Student: This site on a universal stress protein combines an exposed strand edge, greasy side chains and a few positive charges. How can a minibinder satisfy backbone hydrogen bonds, cover the nonpolar surface and accommodate the charges all at once?

The target sequence is: MYKTILVPTDGTALSDKAISAAIQYASIHKGCKIIGMTVAEPLPLTQLETFTKSQESDYLSREHKIAEERVNRIAEQAKAAGVPFDTVILQSSKPHEEIVHAAAKYDCDCIFMASNGRKGLNKLFIGSETQKVLATTSIPVLVYR

The starting binder is: RYSKLYIFYYYFDDDDDELIASPADGDDGRRRWVFALLEDDDGDEVIIVANKEQIRELLDFLL

Here is the predicted structure of the unmutated complex.
Amino acid sequence: MYKTILVPTDGTALSDKAISAAIQYASIHKGCKIIGMTVAEPLPLTQLETFTKSQESDYLSREHKIAEERVNRIAEQAKAAGVPFDTVILQSSKPHEEIVHAAAKYDCDCIFMASNGRKGLNKLFIGSETQKVLATTSIPVLVYR
Amino acid sequence: RYSKLYIFYYYFDDDDDELIASPADGDDGRRRWVFALLEDDDGDEVIIVANKEQIRELLDFLL
Repeated sequence: MYKTILVPTDGTALSDKAISAAIQYASIHKGCKIIGMTVAEPLPLTQLETFTKSQESDYLSREHKIAEERVNRIAEQAKAAGVPFDTVILQSSKPHEEIVHAAAKYDCDCIFMASNGRKGLNKLFIGSETQKVLATTSIPVLVYR
Repeated sequence: RYSKLYIFYYYFDDDDDELIASPADGDDGRRRWVFALLEDDDGDEVIIVANKEQIRELLDFLL
């Protein structure tokens, strides 16, 4: 059984499926802990060049509140299910690097995540960020798409 | 719930950060990934990416 599951969220319905599945696993397998994380995107460079310092500060505060709401949804569900959990908020233009780093930092032995890739005729199509996670991690990954 | 299961074998090429398809489950010393694609009647999909020793636990959880 897995002892620590990393669950990245981007606030989408697919990531909600990954959250629900991880909590269901941890509810069945006592002693399993969930690390809920989100990676906030930085302000795009073109918009940053036109912002005042006040506008940049307002943007960062709003993005942090959105990130808090995302991880708090995991926390609320884990608490309601009696599942041990921690939450992590990061900011990076490279979410895949933060996901792999967090998995190593928190000694995660599994990742439950959503793929942003579109479903197509190719059954093996996986989004580019998810492919980068798969290329750089050695632990099992469950991908909802 | 799940109506279809597809099994694929890949190995990881460290030089190119690419998954390379393998036609068979081999034990040639290369690090191999098993992709199990599960599809339910509504067309929702989940993919398990694990080595061959790990894949059964996740399949048992999902099935």

Tutor: The starting model pairs binder strand 4 with the target's backbone at V141, V143 and R145. The binder's sheet faces target L124, L134 and A135, while its helix lies against target Y2, Y25 and F112. Every structure and binding effect here is computed, with nothing measured.

Student: What does Y2F/D16L/L19F/A21E do to the binder?

Tutor: Computed binding goes up, and this variant becomes the baseline. Binder L19, on strand 2, had no lasting contact. F19 lies against target L124, Q131, L134 and A135, with backbone hydrogen bonds to N122 and Q131. Binder F2 only grazes target Y144, and the other two swaps make no steady contact. A ring covering that largely nonpolar patch is a plausible cause, though the four swaps arrive together.

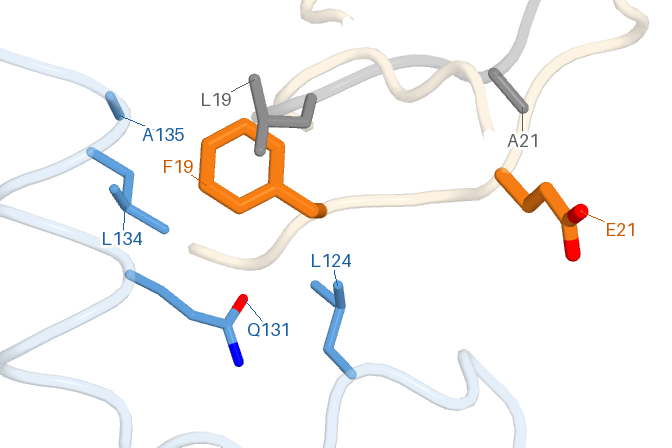
L19F and A21E near target L124, Q131, L134 and A135, with old side chains gray, new ones orange and target residues blue. These views use one predicted model apiece and draw its polar contacts as dashes; the text follows the consensus of the predictions, so the two can differ.

Student: How about F12V/I47K?

Tutor: It is predicted to be very harmful, and no reliable pose emerges. Binder F12 touched target A135, while I47, on the pairing strand, touched target L124 and R145. Valine shortens the reach, and lysine probably brings a positive charge close to that arginine. Either could matter.

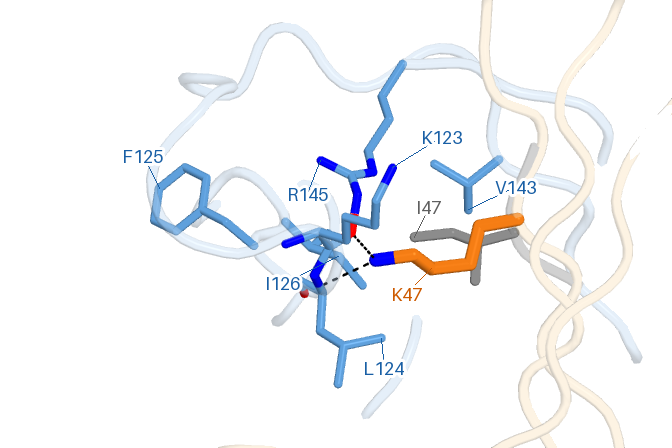
I47K amid target K123, L124, I126, V143 and R145.

Student: And F12Y/L37F?

Tutor: The pair is predicted to be helpful and joins the baseline. Binder Y12 keeps the contact with target A135. On strand 3, L37 touched target R145, and F37 reaches both R145 and L124. The broader ring may cover more nonpolar surface, but its effect is not separated from the tyrosine's.

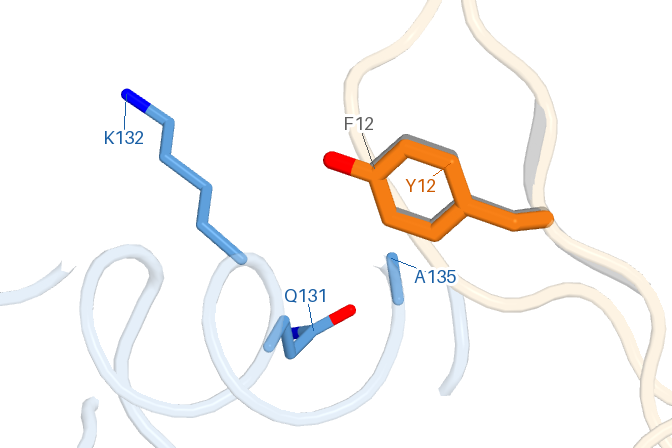
F12Y beside target Q131, K132 and A135.

Student: What happens with E18S/E45R/V49T/L58I?

Tutor: Computed binding goes down, so the baseline stays. Binder R45 keeps its backbone pairing with target R145 but loses the salt bridge, setting like charges together. In the helix, L58 touched target Y2, C110 and F112, whereas I58, branched nearer its backbone, retains only Y2. Binder S18 trades hydrogen bonds to target L121 and N122 for one to Q131, and T49 keeps valine's contacts. The charge reversal and poorer packing are both suspects.

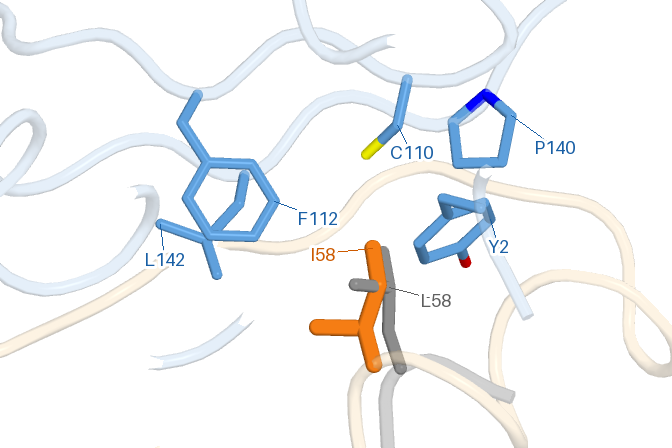
L58I facing target Y2, C110, F112, P140 and L142.

Student: Where does I7A/N51Y lead?

Tutor: To a new baseline, because computed binding goes up. Binder position 7 has no steady target contact either way. In the loop before the helix, N51 had none, but Y51 rests against target S138. That extra surface might help, although a change within the binder could also contribute.

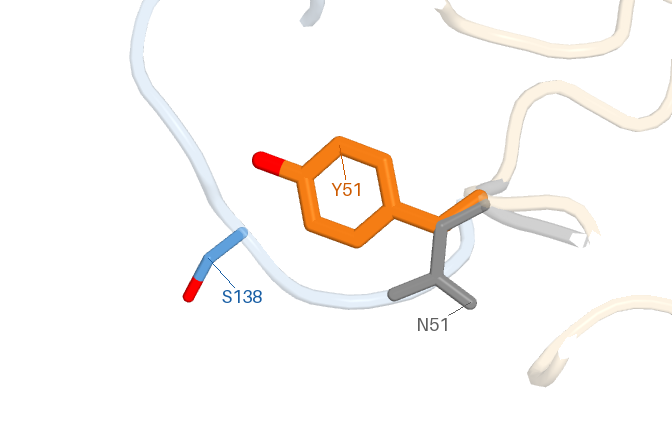
N51Y next to target S138.

Student: What about F19N/F61Y?

Tutor: Computed binding goes down sharply. Binder N19 loses the ring's contacts with target Q131, L134 and A135. In the helix, F61 touched target Q24, Y25 and F112, while Y61 touches Y25 and H29. A small polar residue probably covers the first patch poorly, and the added hydroxyl may steer the other ring away from F112.

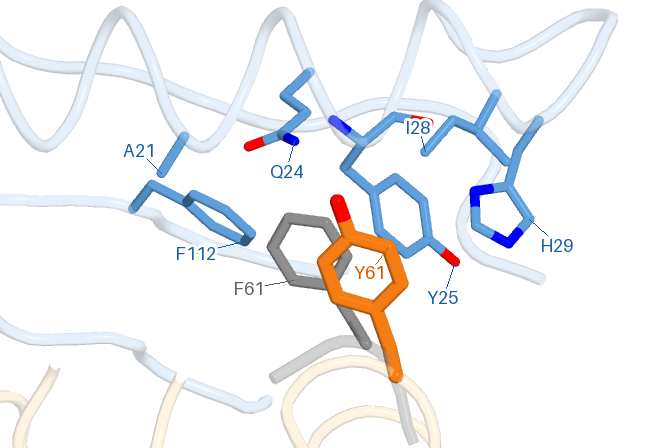
F61Y among target Q24, Y25, H29 and F112.

Student: How does D17L/F35V/E45Q/Q54V fare?

Tutor: The prediction is that it is severely harmful, leaving the binder's placement uncertain. In the baseline, binder F35 covers target L124 and L134, E45 forms a salt bridge with target R145, and Q54 hydrogen-bonds to the backbone of target S138. Binder D17 only brushes target Q131 and K132. The swaps remove a ring, charges and a hydrogen-bonding side chain together, so no single cause stands out.

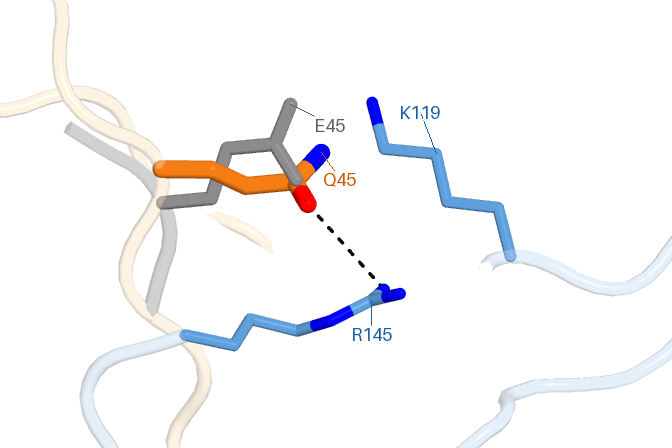
E45Q near target K119 and R145.

Student: And L38F/I48A/I55M/L63N?

Tutor: These are predicted to be helpful, and all four carry forward. Binder position 48 only skims target V141 before and after, losing a faint contact with L142, and the other three have no steady contact. Elsewhere, binder D40 and D42 gain salt bridges to target K17, and D40 hydrogen-bonds to target Y144. The binder may settle differently, but contacts at the swapped positions don't explain the gain.

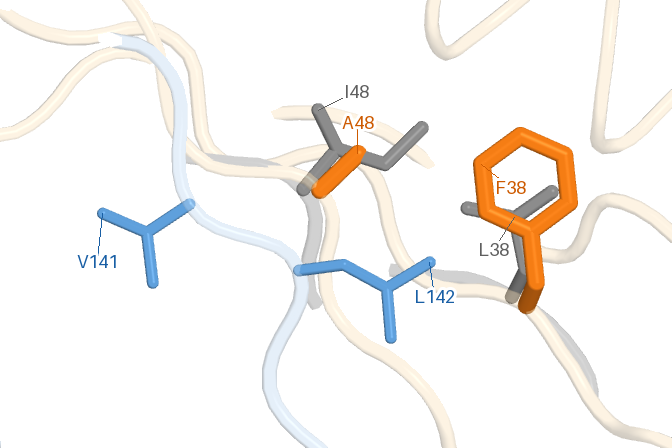
I48A and L38F, shown with target V141 and L142.

Student: What comes of F37K/A50H/E57D/F61L?

Tutor: A steep drop in computed binding, with no trustworthy pose. Binder F37 lay against target L124 and R145, where lysine could be repelled, and A50 sat against target P140, where histidine may be too bulky. Binder E57 hydrogen-bonded to target Y25, and F61 touched Y25 and F112. Their smaller replacements may fall short, but these explanations are all inferences.

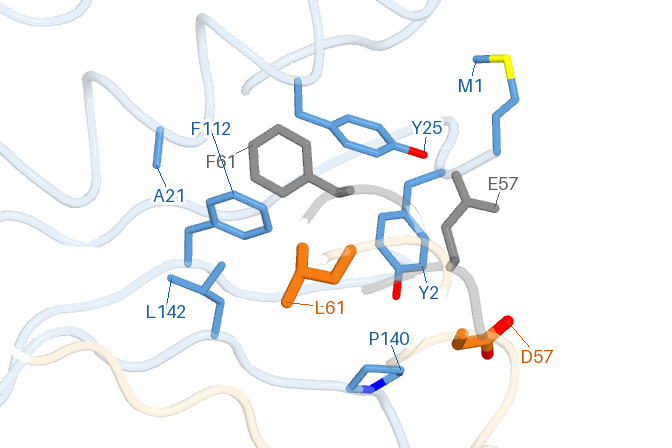
F61L and E57D near target Y2, Y25 and F112, with the variant laid onto the earlier design's pose.

Student: Suppose the swaps are E18D/D42E/A48L/F61L?

Tutor: Computed binding goes down a long way. Binder L61 touches target Y2 and Y25 but gives up Q24, F112 and L142. Binder E42 loses the salt bridge to target K17, as does the unchanged D40. New contacts do form, from binder D18 to target N122 and Q131 and from L48 to target L142, but they apparently fail to compensate.

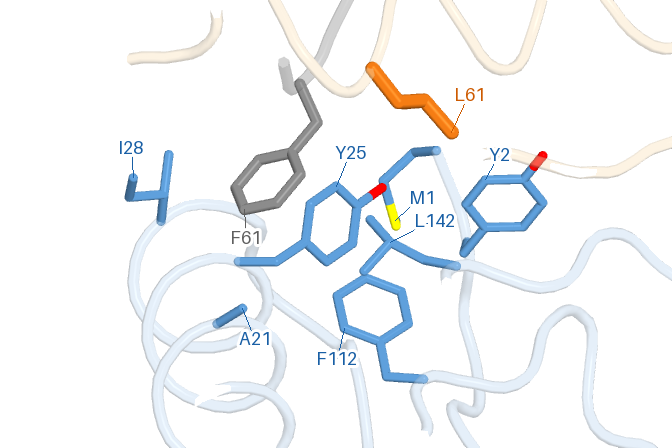
F61L amid target Y2, Y25, F112 and L142.

Student: What is the result for E45Q/A50R/E57I/L62M?

Tutor: It is predicted to be strongly harmful. Binder Q45 still hydrogen-bonds to target R145, but a neutral amide cannot form the salt bridge. Binder R50 loses alanine's contact with target P140, and I57 loses the hydrogen bond to target Y25. Binder M62 touches target L142 as leucine did, so the other three look likelier causes.

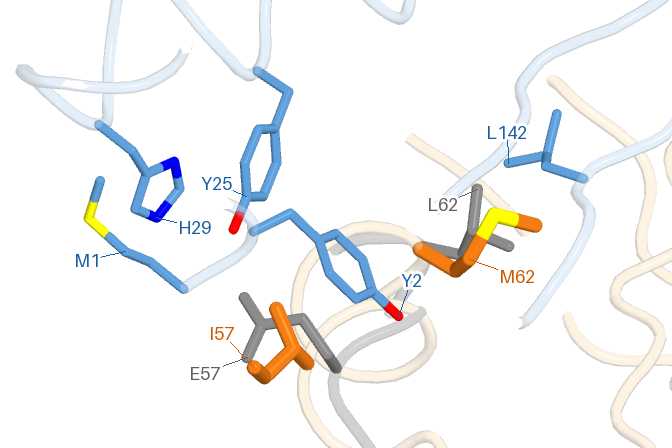
E57I and L62M near target M1, Y2, Y25 and L142.

Student: How about P23S/W33K?

Tutor: Computed binding barely moves, and the baseline is retained. Binder W33, on strand 3, hydrogen-bonded to the backbone of target L134 and touched A135. K33 gives up that packing but bonds to the backbones of both L134 and T137. Lysine can donate hydrogen bonds to carbonyls, which may offset the missing ring. Binder loop position 23 has no steady contact either way.

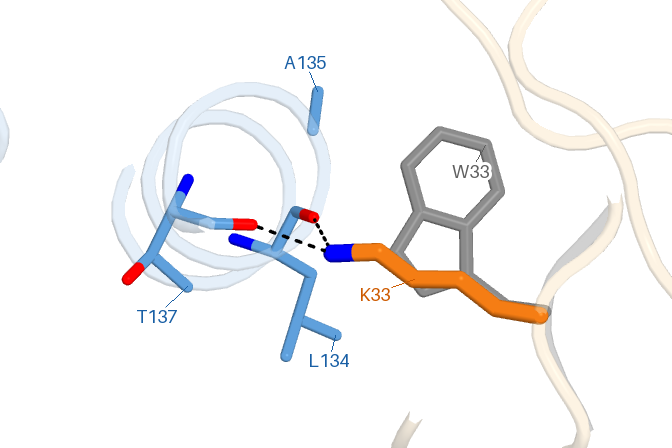
W33K beside target L134, A135 and T137.

Student: And W33K/V34L?

Tutor: That is predicted to be harmless, though it offers no gain and is not kept. Binder K33 again bonds to the backbones of target L134 and T137. Neither valine nor leucine at binder position 34 holds a target contact, as expected if this side chain points to the sheet's other face.

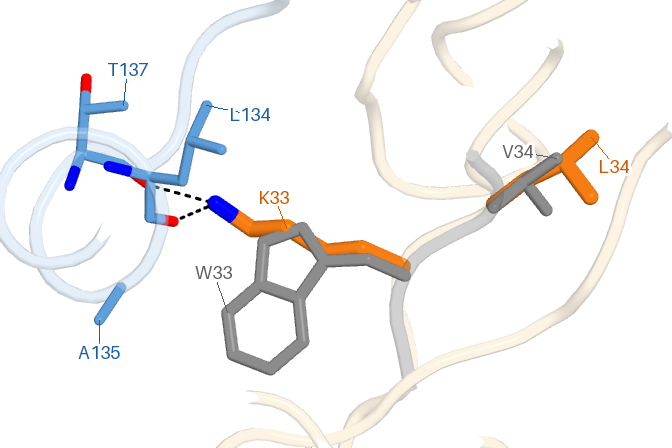
W33K and V34L, with target L134, A135 and T137.

Student: What does F19Q/D40M do?

Tutor: Computed binding goes down heavily. Binder Q19 keeps none of the ring's contacts with target Q131, L134 and A135. Binder M40 loses both the salt bridge to target K17 and the hydrogen bond to Y144. A nonpolar contact turns polar and a charged one turns greasy, so both may be mismatched.

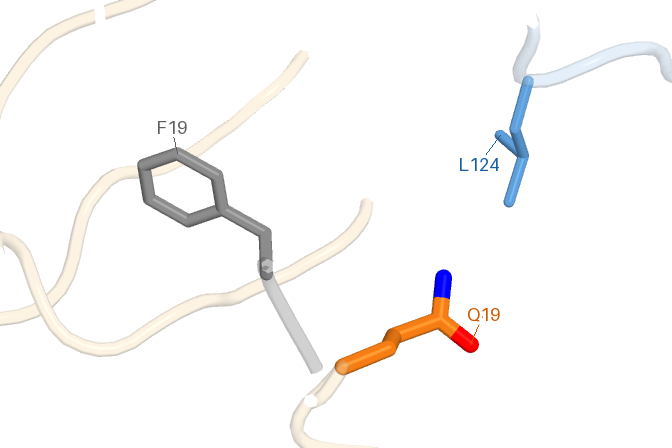
F19Q near target L124, with the old binder laid onto the new pose.

Student: What about D14E/R30Y/D40N/Q54E?

Tutor: The set is predicted to be harmful, so it is left behind. Binder N40 resembles aspartate in shape but loses its links to target K17 and Y144, suggesting that the charge matters. Binder Q54 hydrogen-bonded to the backbone of target S138 and touched P140. E54 only grazes them, perhaps because a carboxylate cannot donate to a carbonyl. Binder loop positions 14 and 30 remain without steady contacts.

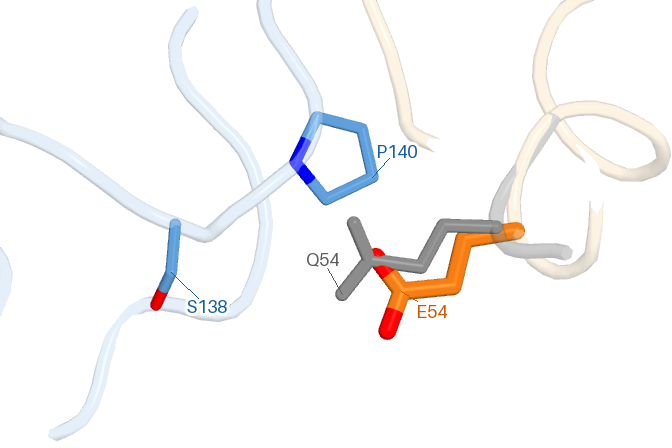
Q54E next to target S138 and P140.

Student: How does F19L/F35D/I47M/L58I turn out?

Tutor: There is a large fall in computed binding. Binder L19 and D35 lose the contacts both rings made around target L134, and leucine's showing hints that greasiness alone is insufficient at position 19. Binder M47 keeps its backbone bond to target V143 while its packing shifts from R145 to I126 and V143. Binder I58 gains a backbone bond to target Y2 but loses packing against Y2, F112 and P140.

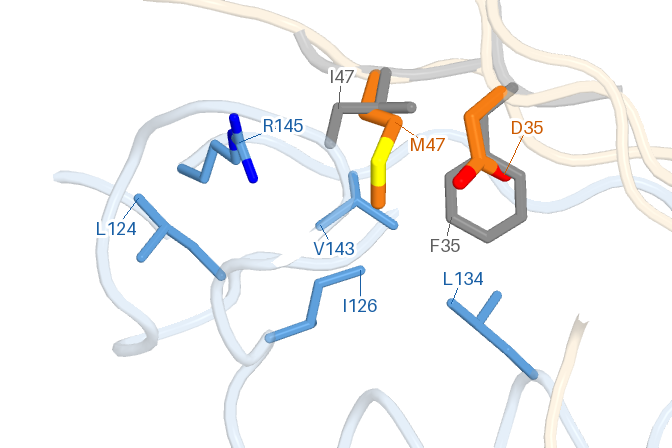
I47M and F35D among target L124, I126, L134, V143 and R145.

Student: And R31D/W33K?

Tutor: Computed binding is about level, leaving the baseline in place. Binder K33 once more replaces packing on target A135 with an added hydrogen bond to the backbone of T137. The charge reversal at binder loop position 31 involves no steady target contact, which may be why it is tolerated.

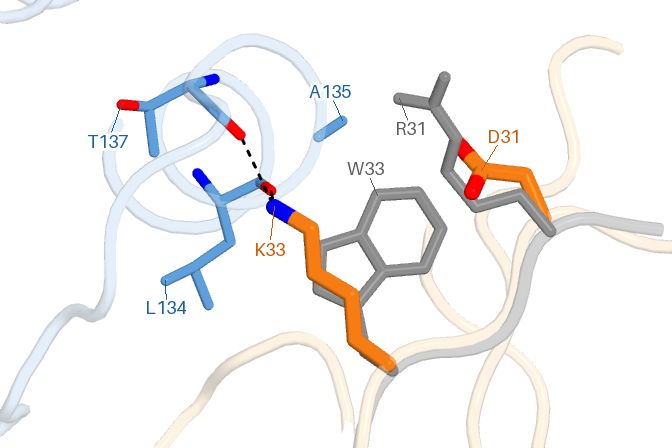
W33K and R31D, shown with target L134, A135 and T137.

Student: Which design comes out best overall?

Tutor: The one combining Y2F/D16L/L19F/A21E, F12Y/L37F, I7A/N51Y and L38F/I48A/I55M/L63N. Its computed binding is far above the start's, and its interface is predicted with confidence, although the contact from binder Y51 does not persist.

Its sequence is: RFSKLYAFYYYYDDDLDEFIESPADGDDGRRRWVFAFFEDDDGDEVIAVAYKEQMRELLDFLN

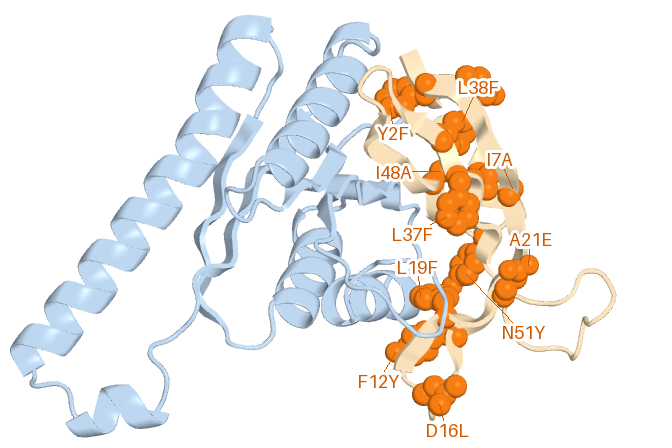
The final complex, with the target pale blue, the binder pale orange and side chains that differ from the start as orange spheres.

Student: So what does this target want from a binder?

Tutor: The predictions favor a strand pairing through binder E45, I47 and V49 with target R145, V143 and V141. Beside it, they favor aromatic rings at binder positions 12, 19, 35 and 37, over target L124, L134 and A135. Acidic binder residues at 40, 42 and 44 meet target K17, and E45 meets R145. Binder position 33 accepts tryptophan or lysine as a hydrogen-bond donor.

Around the binder's helix, they favor a small A50 against target P140, Q54 and E57 for hydrogen bonds to target S138 and Y25, and L58 and F61 against target F112 and L142.

Since the swaps always come in groups, individual assignments remain tentative. Still, the predictions argue against shrinking the rings at binder positions 12, 19, 35 and 61, neutralizing the acids at 40 and 45, or placing positive charges near target R145.